Researcher: The target is a PIN domain-containing protein from Pseudomonas.

Target sequence: MALKLFIDNDVILKLAQYGMLEHLPKLFTRSEKIQVSVLDSARYKLLPKQNPLKLCKSEEAAAQISTLLGLAHKISASDVDLDVLEKLHAVPGIDAGEALLFAAAAADAECVVLTGDKRALIGLSEHHLEAIAPSLKCKIITLEGLIWGFVEHDHTGTQHAIRSNPAVDKALTMVFGVSTAATEESVQAGLNSYVGHVRKLLGEMINNGPPFD

Starting binder: MEEEIDHLIRIMARIARGEPGAGQELVDAMFNFMAENGMDFSEAEELASRVMERVDDEFPDDDELEDKYLRLLARALRRHRRYLERRAAEENS

Modelled complex:
């Protein structure tokens, strides 16, 4: 039985820009197999034909994305409840891609959703999605949650990756230290604060933290 | 097939300009094409993907238009699912 990872495009891009995308399976040590599932738009949004390095910022990031997408499954309309998808489309802050990720996760018994879109998470928290929320129990992992998992695995390497790429994500740059490297204790506190805030918004839909499976 | 994709893209251009009713016209055109050609969901998804590629090519960096397309696509696919379910019920009666 495989654990499905439904990953939004921004998480794919940011992890690749940090050089951490290829290490993503290391966060799911209890599952025998990992199946990555992505939006149909991922290839042409993340590896545009005309200048993929403009977005990816490096050949290494582009290569990691290309490798992931070569192994990934595309989310199929036949794998979602289209009525659930329509309800998610009606939520302010949830764009069509996020709606498809949530709808696919709601239909799958053993999966997680890797997302960094705060507007979508606020939309989920502010609207009565009682028919959908139980199906998302423990499935949502934010970018900060993923980074928390990487810190647990390799603090020094993760801090180096984040601080070497300060333009990738402003919140993570602040957590790991702008002028000087933050202490390990400070990093842990900062990541826990971000994850704790999202947990207050989403309750049981947020994954319990590493190990995520 | 290419002629219909060109037609759908012309409707998308009208949606991008904000023309009233163009969204519903897209839903109708997509459903009619899928139904007339007897498409299953796999074939309908392939059509949808080809249209999306053309939207990205012809309207680059227009995230709002892409969002509108995907929402309208979901409506067309929902209508097509109902159509296929009705046909299956008629075949079993």
């Amino acid at each position: 039985m495989a654990l499905k990872l439904f990953i939004d495009n921004d998480v794919i891009l940011k992890l690749a820009q940090y050089g951490m995308l290829e290490h993503l399976p290391k966060l799911f040590t209890r599952s025998e197999k990992i199946q990555v599932s992505v939006l149909d738009s991922a290839r042409y949004k993340l590896l545009p034909k005309q200048n993929p390095l403009k977005l990816c910022k490096s050949e290494e990031a582009a290569a990691q994305i290309s490798t992931l997408l070569g192994l990934a499954h595309k989310i199929s309309a036949s794998d979602v409840d289209l009525d659930v998808l329509e309800k998610l489309h009606a939520v302010p802050g949830i764009d069509a891609g996020e709606a498809l990720l949530f709808a696919a996760a709601a239909a799958d018994a053993e999966c997680v959703v890797l997302t960094g879109d705060k507007r979508a998470l606020i939309g989920l928290s502010e609207h009565h999605l009682e028919a959908i929320a139980p199906s998302l129990k423990c499935k949502i992992i934010t970018l900060e949650g993923l980074i928390w998992g990487f810190v647990e695995h390799d603090h020094t390497g993760t801090q180096h990756a984040i601080r070497s790429n300060p333009a990738v994500d402003k919140a993570l740059t602040m957590v790991f230290g702008v002028s000087t490297a933050a202490t390990e204790e400070s990093v842990q506190a900062g990541l826990n604060s971000y994850v704790g805030h999202v947990r207050k918004l989403l309750g049981e839909m947020i994954n319990n933290g590493p190990p995520f499976d | 097939m290419e002629e219909e994709i060109d037609h759908l893209i012309r409707i998308m251009a009208r949606i991008a300009r904000g023309e009233p009713g163009a969204g519903q016209e897209l839903v109708d055109a997509m459903f009619n094409f899928m139904a007339e050609n007897g498409m299953d969901f796999s074939e309908a998804e392939e059509l949808a993907s080809r249209v999306m590629e053309r939207v990205d090519d012809e309207f680059p960096d227009d995230d709002e238009l892409e969002d509108k397309y995907l929402r309208l696509l979901a409506r067309a696919l929902r209508r097509h699912r109902r159509y296929l379910e009705r046909r299956a019920a008629e075949e079993n009666s």

All structures and binding outcomes here are predicted, and none is measured.

The first step is E66D. The binder's Glu66 forms a salt bridge with target Lys45. What does a shorter acid do?

Modeller: It is predicted to weaken binding, so Glu66 stays. The variant has no reliable placement on the target, but the charge is unchanged, which suggests that reach matters here.

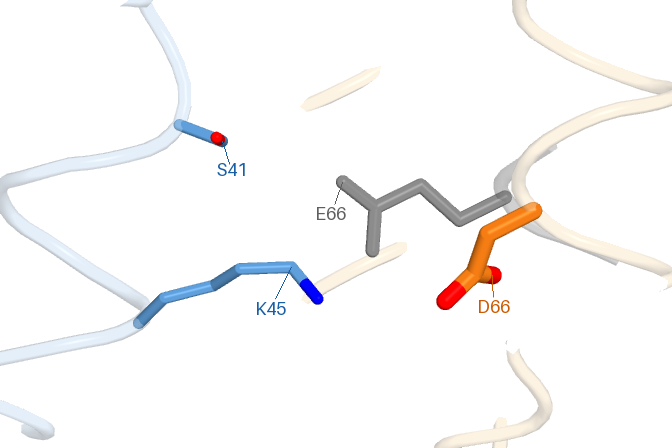
E66D laid onto the starting pose, with the old side chain gray, the new one orange, and target Ser41 and Lys45 blue. Throughout, dashed lines are the polar contacts of just the one model drawn; a bond that most other predictions lack is treated as absent in the text.

Researcher: The binder's Met52, in helix 3, has no consistent target contact. What about M52R?

Modeller: Predicted affinity decreases, and methionine is kept. No dependable pose emerges, so the contacts cannot say why.

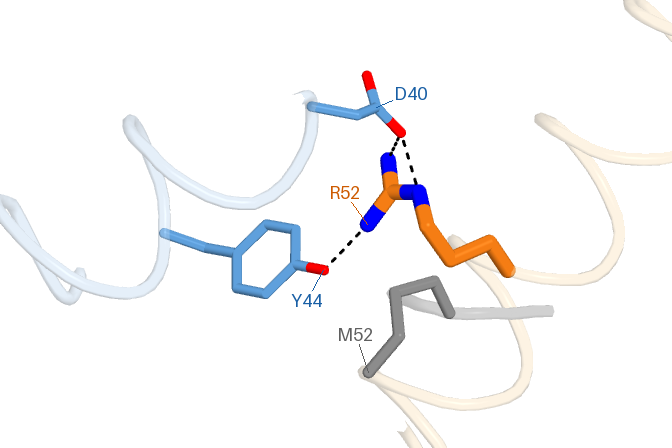
M52R with target Asp40 and Tyr44.

Researcher: Leu73, in the binder's helix 4, also lacks a regular partner. How does L73R fare?

Modeller: Predicted binding is much stronger, and this becomes the working design. Arg73 forms a salt bridge with target Asp40. Elsewhere, binder Arg82 pairs with target Asp83, and target Tyr44 gains a backbone hydrogen bond with binder Asp56 while losing contact with binder Glu53. The gain may come from the new charge pair, or from replacing a greasy side chain near an acid.

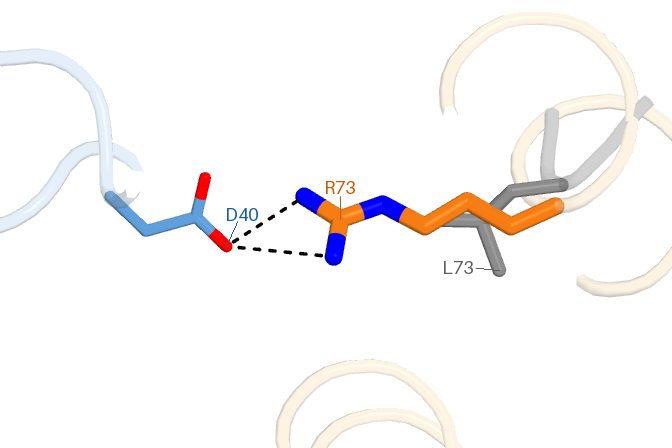
L73R with target Asp40.

Researcher: The next step combines D56S and R82N. Binder Asp56 rests against target Tyr44 and makes that backbone bond, while Arg82 has its bridge to target Asp83.

Modeller: Together they are computed to be favorable, and both carry forward. Ser56 still lies against Tyr44. Asn82 makes no lasting contact, but binder Arg81 takes over the bridge to Asp83, while binder Glu66 loses its bridge to target Lys45. Neither swap appears alone, so neither can take the credit.

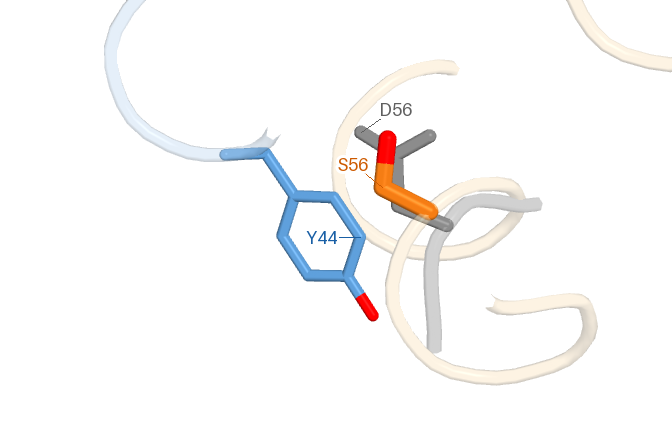
D56S with target Tyr44.

Researcher: Binder Asp67, in helix 4, hydrogen-bonds to the backbone of target Ala96 but sits near another negative charge, target Asp95. What happens with D67A?

Modeller: The modelled interaction gets much weaker. Ala67 only grazes Ala96, and its methyl group cannot hydrogen-bond. That bond is probably worth more than relief from the repulsion.

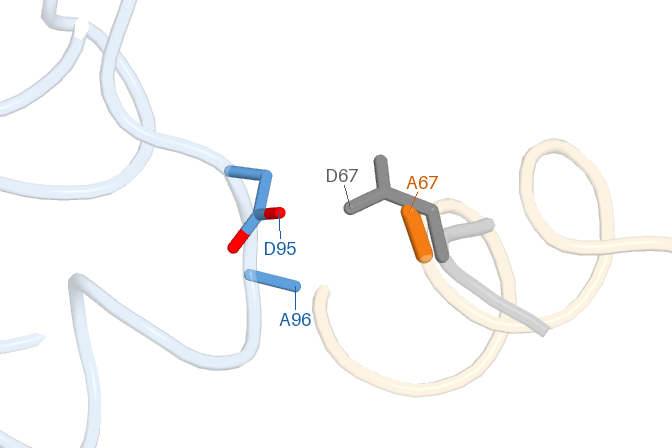
D67A with target Asp95 and Ala96.

Researcher: And D67L, putting a larger hydrophobic group in place of the same aspartate?

Modeller: Predicted affinity again decreases sharply, this time without a trustworthy pose. Both replacements remove a hydrogen-bond acceptor, which this spot seems to need. Asp67 stays.

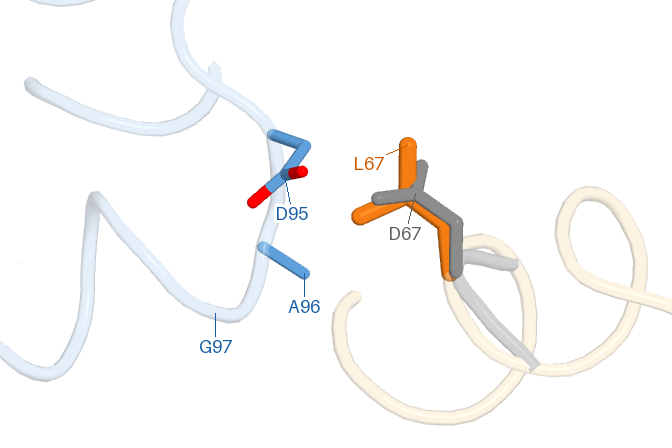
D67L laid onto the working design's pose, with target Asp95, Ala96 and Gly97.

Researcher: In helix 3, binder Glu45 lies against target Ser76 and Ala77, hydrogen-bonding to the serine and to the alanine's backbone. What does E45L do?

Modeller: It is predicted to weaken binding greatly and is dropped. The binder's placement becomes uncertain, plausibly because leucine offers similar bulk but cannot make those hydrogen bonds.

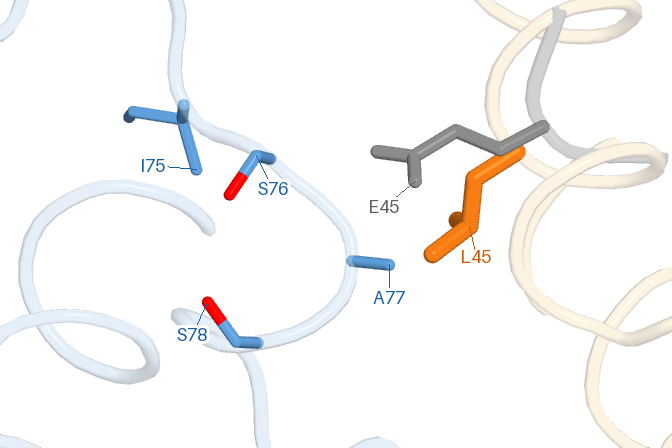
E45L with target Ile75, Ser76, Ala77 and Ser78.

Researcher: Binder Arg71, in helix 4, leans on target His89 and hydrogen-bonds to the backbone of His89 and Ile94. How about R71Q?

Modeller: That swap is computed to be highly unfavorable, so Arg71 remains. There is no clear bound arrangement to inspect. Glutamine can donate hydrogen bonds, but it is shorter and neutral, and may not span the same backbone carbonyls.

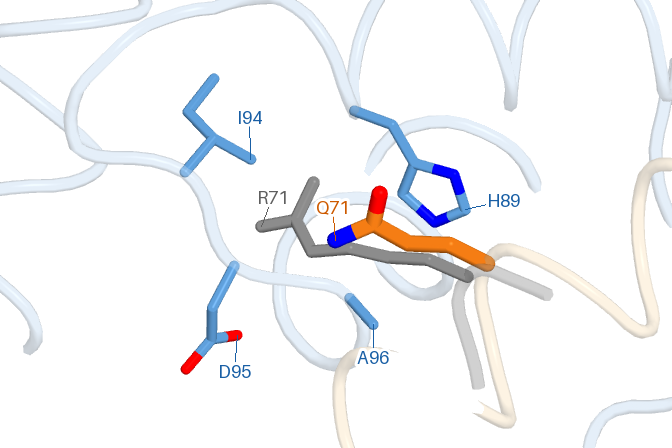
R71Q with target His89, Ile94, Asp95 and Ala96.

Researcher: Binder Leu77, on the same helix, just brushes target Ala77 and Leu82. What follows from L77K?

Modeller: Predicted binding is far weaker, and leucine is retained. No convincing pose forms, and such light contacts hardly explain the loss. Lysine may bring charge into a nonpolar spot or disturb the binder's own packing.

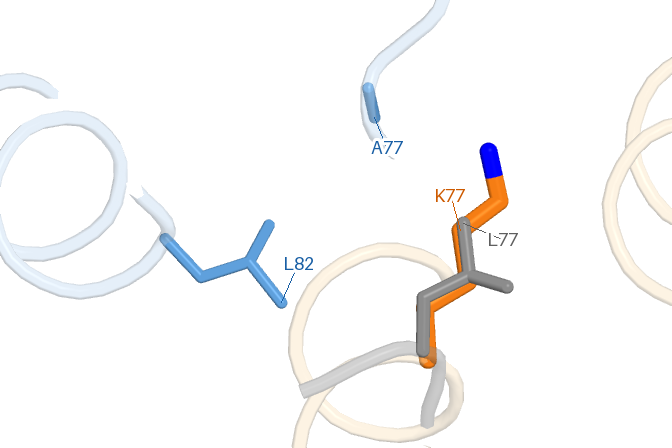
L77K with target Ala77 and Leu82.

Researcher: Its neighbor Arg78 lies across target Leu82 and forms salt bridges with target Asp83 and Glu86. What does R78V give?

Modeller: A large decrease in predicted affinity, so Arg78 stays. Valine still touches Leu82, but the salt bridges vanish, which is the likely cost.

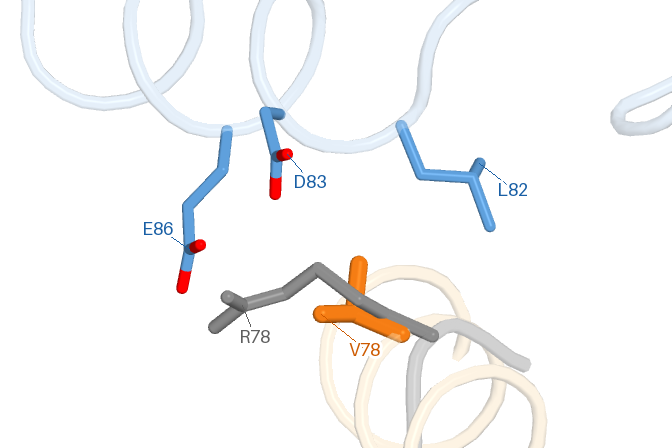
R78V with target Leu82, Asp83 and Glu86.

Researcher: Binder Glu66, in helix 4, now only skims target Ser41 and Lys45. What about E66F?

Modeller: The modelled interaction gets much stronger, and Phe66 joins the working design. Its ring nestles against target Ser41, Tyr44 and Lys45. Binder Met52 also settles against target Asp40 and Ser41, and binder Glu45 gains a hydrogen bond to target Ser78. Some contacts go, including the bridge from binder Asp63 to Lys45. This patch seems to reward a large packing surface, which the short aspartate could not offer either.

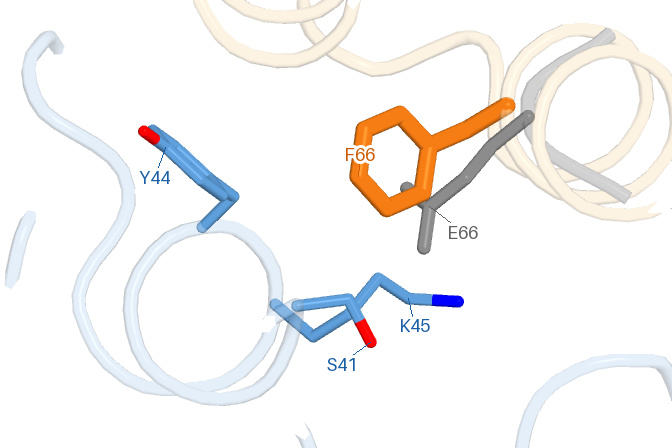
E66F with target Ser41, Tyr44 and Lys45.

Researcher: Binder Arg81, further along helix 4, touches target Leu82 and pairs with Asp83. Does R81K change anything?

Modeller: Predicted binding is about the same, so Arg81 stays. Lysine keeps the Leu82 contact without the salt bridge, and binder Glu45 loses its hydrogen bond to target Ser76. Neither lost contact appears essential here.

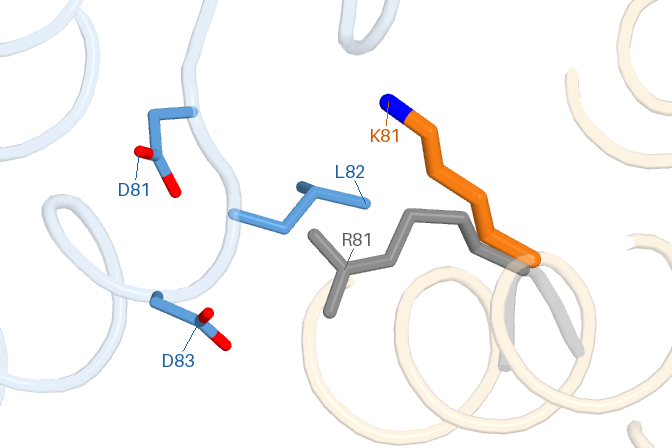
R81K with target Asp81, Leu82 and Asp83.

Researcher: E53D and S56Y come together in the binder's helix 3, where Glu53 and Ser56 both currently touch target Tyr44. What is the result?

Modeller: Predicted affinity is essentially unchanged, and neither swap is adopted. Both new residues still touch Tyr44. Asp53 adds a hydrogen bond to it and a salt bridge to target Arg43, while Tyr56 meets target Lys49 and bonds to its backbone. Binder Asp63 regains target Lys45, but binder Asp61 loses target Lys54. The added polar contacts may only repay the cost of displacing water.

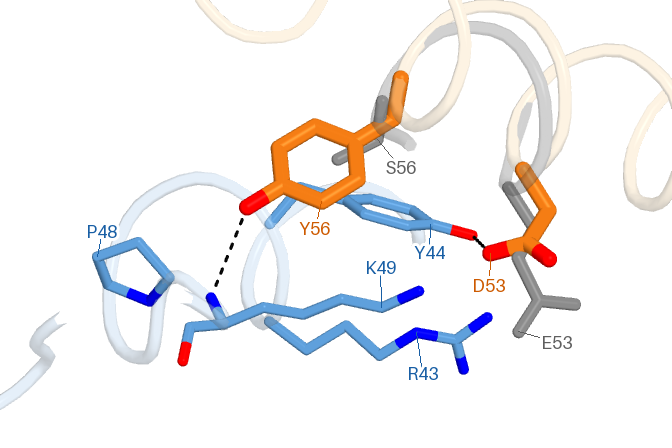
E53D and S56Y with target Arg43, Tyr44, Pro48 and Lys49.

Researcher: Binder Arg73 has its salt bridge to target Asp40. How does R73N compare?

Modeller: The modelled interaction holds about level, and Arg73 is kept. Asparagine has no persistent target contact, so the bridge seems dispensable in this design. Perhaps L73R helped mainly by removing leucine, or later swaps made the bridge less important.

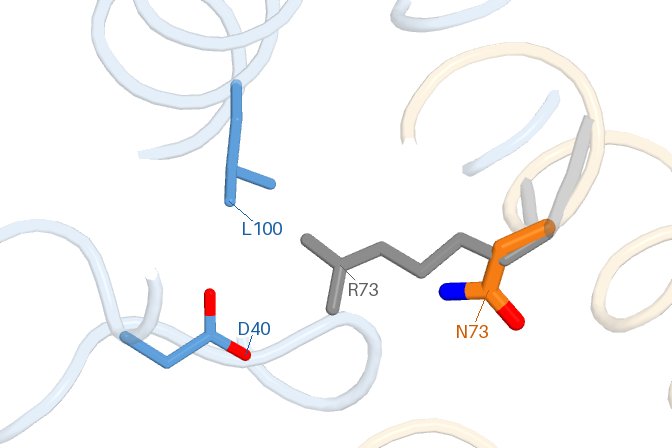
R73N with target Asp40 and Leu100.

Researcher: What about R78K, where the binder's arginine contacts target Leu82, Asp83 and Glu86?

Modeller: Predicted binding hardly moves, leaving the working design as it is. Lysine preserves the packing and the salt bridges, and binder Asp63 pairs with target Lys45. Set beside valine, this suggests that a long, positive side chain is what counts.

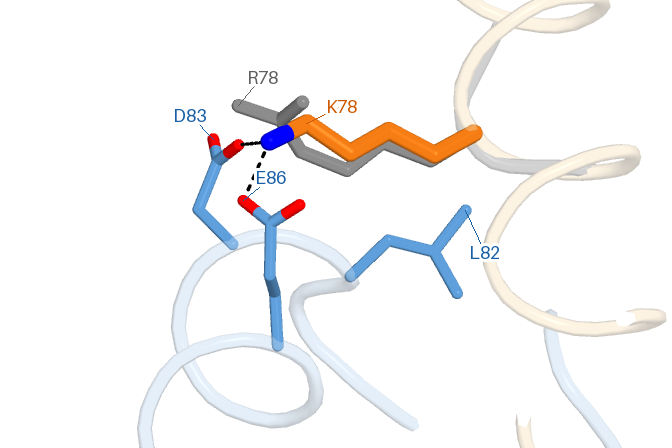
R78K with target Leu82, Asp83 and Glu86.

Researcher: Binder Met52 now sits against target Asp40, Ser41 and Tyr44. What does M52K do?

Modeller: It is computed to be strongly unfavorable. Lys52 forms a salt bridge with Asp40 and a hydrogen bond to its backbone, but methionine's packing is gone. Binder Leu70 also loses target Ser41, and binder Glu45 its bond to the backbone of target Ser78. Taken with M52R, this suggests that the position prefers nonpolar packing to a positive charge.

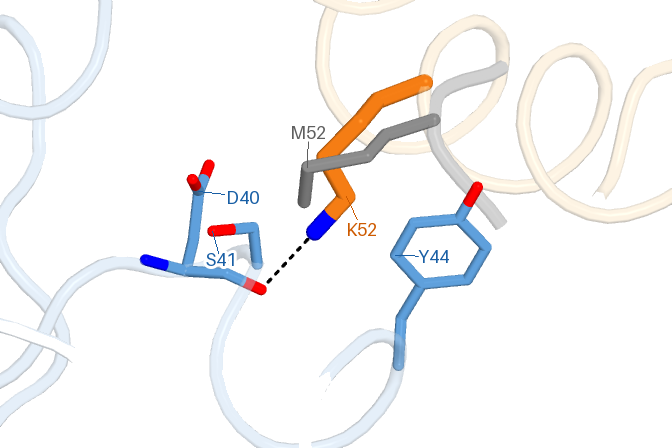
M52K with target Asp40, Ser41 and Tyr44.

Researcher: Which design comes out best overall?

Modeller: The one carrying L73R, D56S, R82N and E66F. Its predicted binding is much stronger than the starting binder's, and its interface is modelled with confidence.

Its sequence: MEEEIDHLIRIMARIARGEPGAGQELVDAMFNFMAENGMDFSEAEELASRVMERVSDEFPDDDELFDKYLRLRARALRRHRNYLERRAAEENS

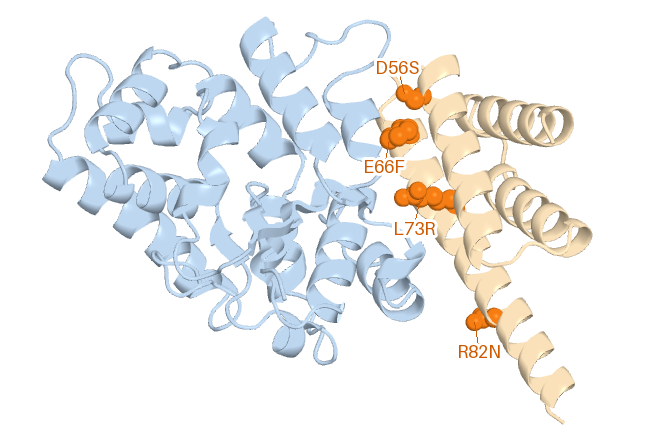
The final complex, with the target pale blue, the binder pale orange and side chains that differ from the start as orange spheres.

Researcher: What does this target want from a binder?

Modeller: The predictions favor nonpolar packing around target Ser41 and Tyr44, with an aromatic ring at binder position 66 and methionine at 52. They favor hydrogen bonds to the target's backbone from binder Glu45, Asp67 and Arg71, and arginine or lysine at 78, facing target Asp83 and Glu86. Binder position 73 does well with either polar residue tried, while 81, and 53 and 56 together, tolerate some change.

They argue against a positive charge at binder positions 52 or 77, nonpolar replacements at 45, 67 or 78, and shortening the side chain at 66 or 71.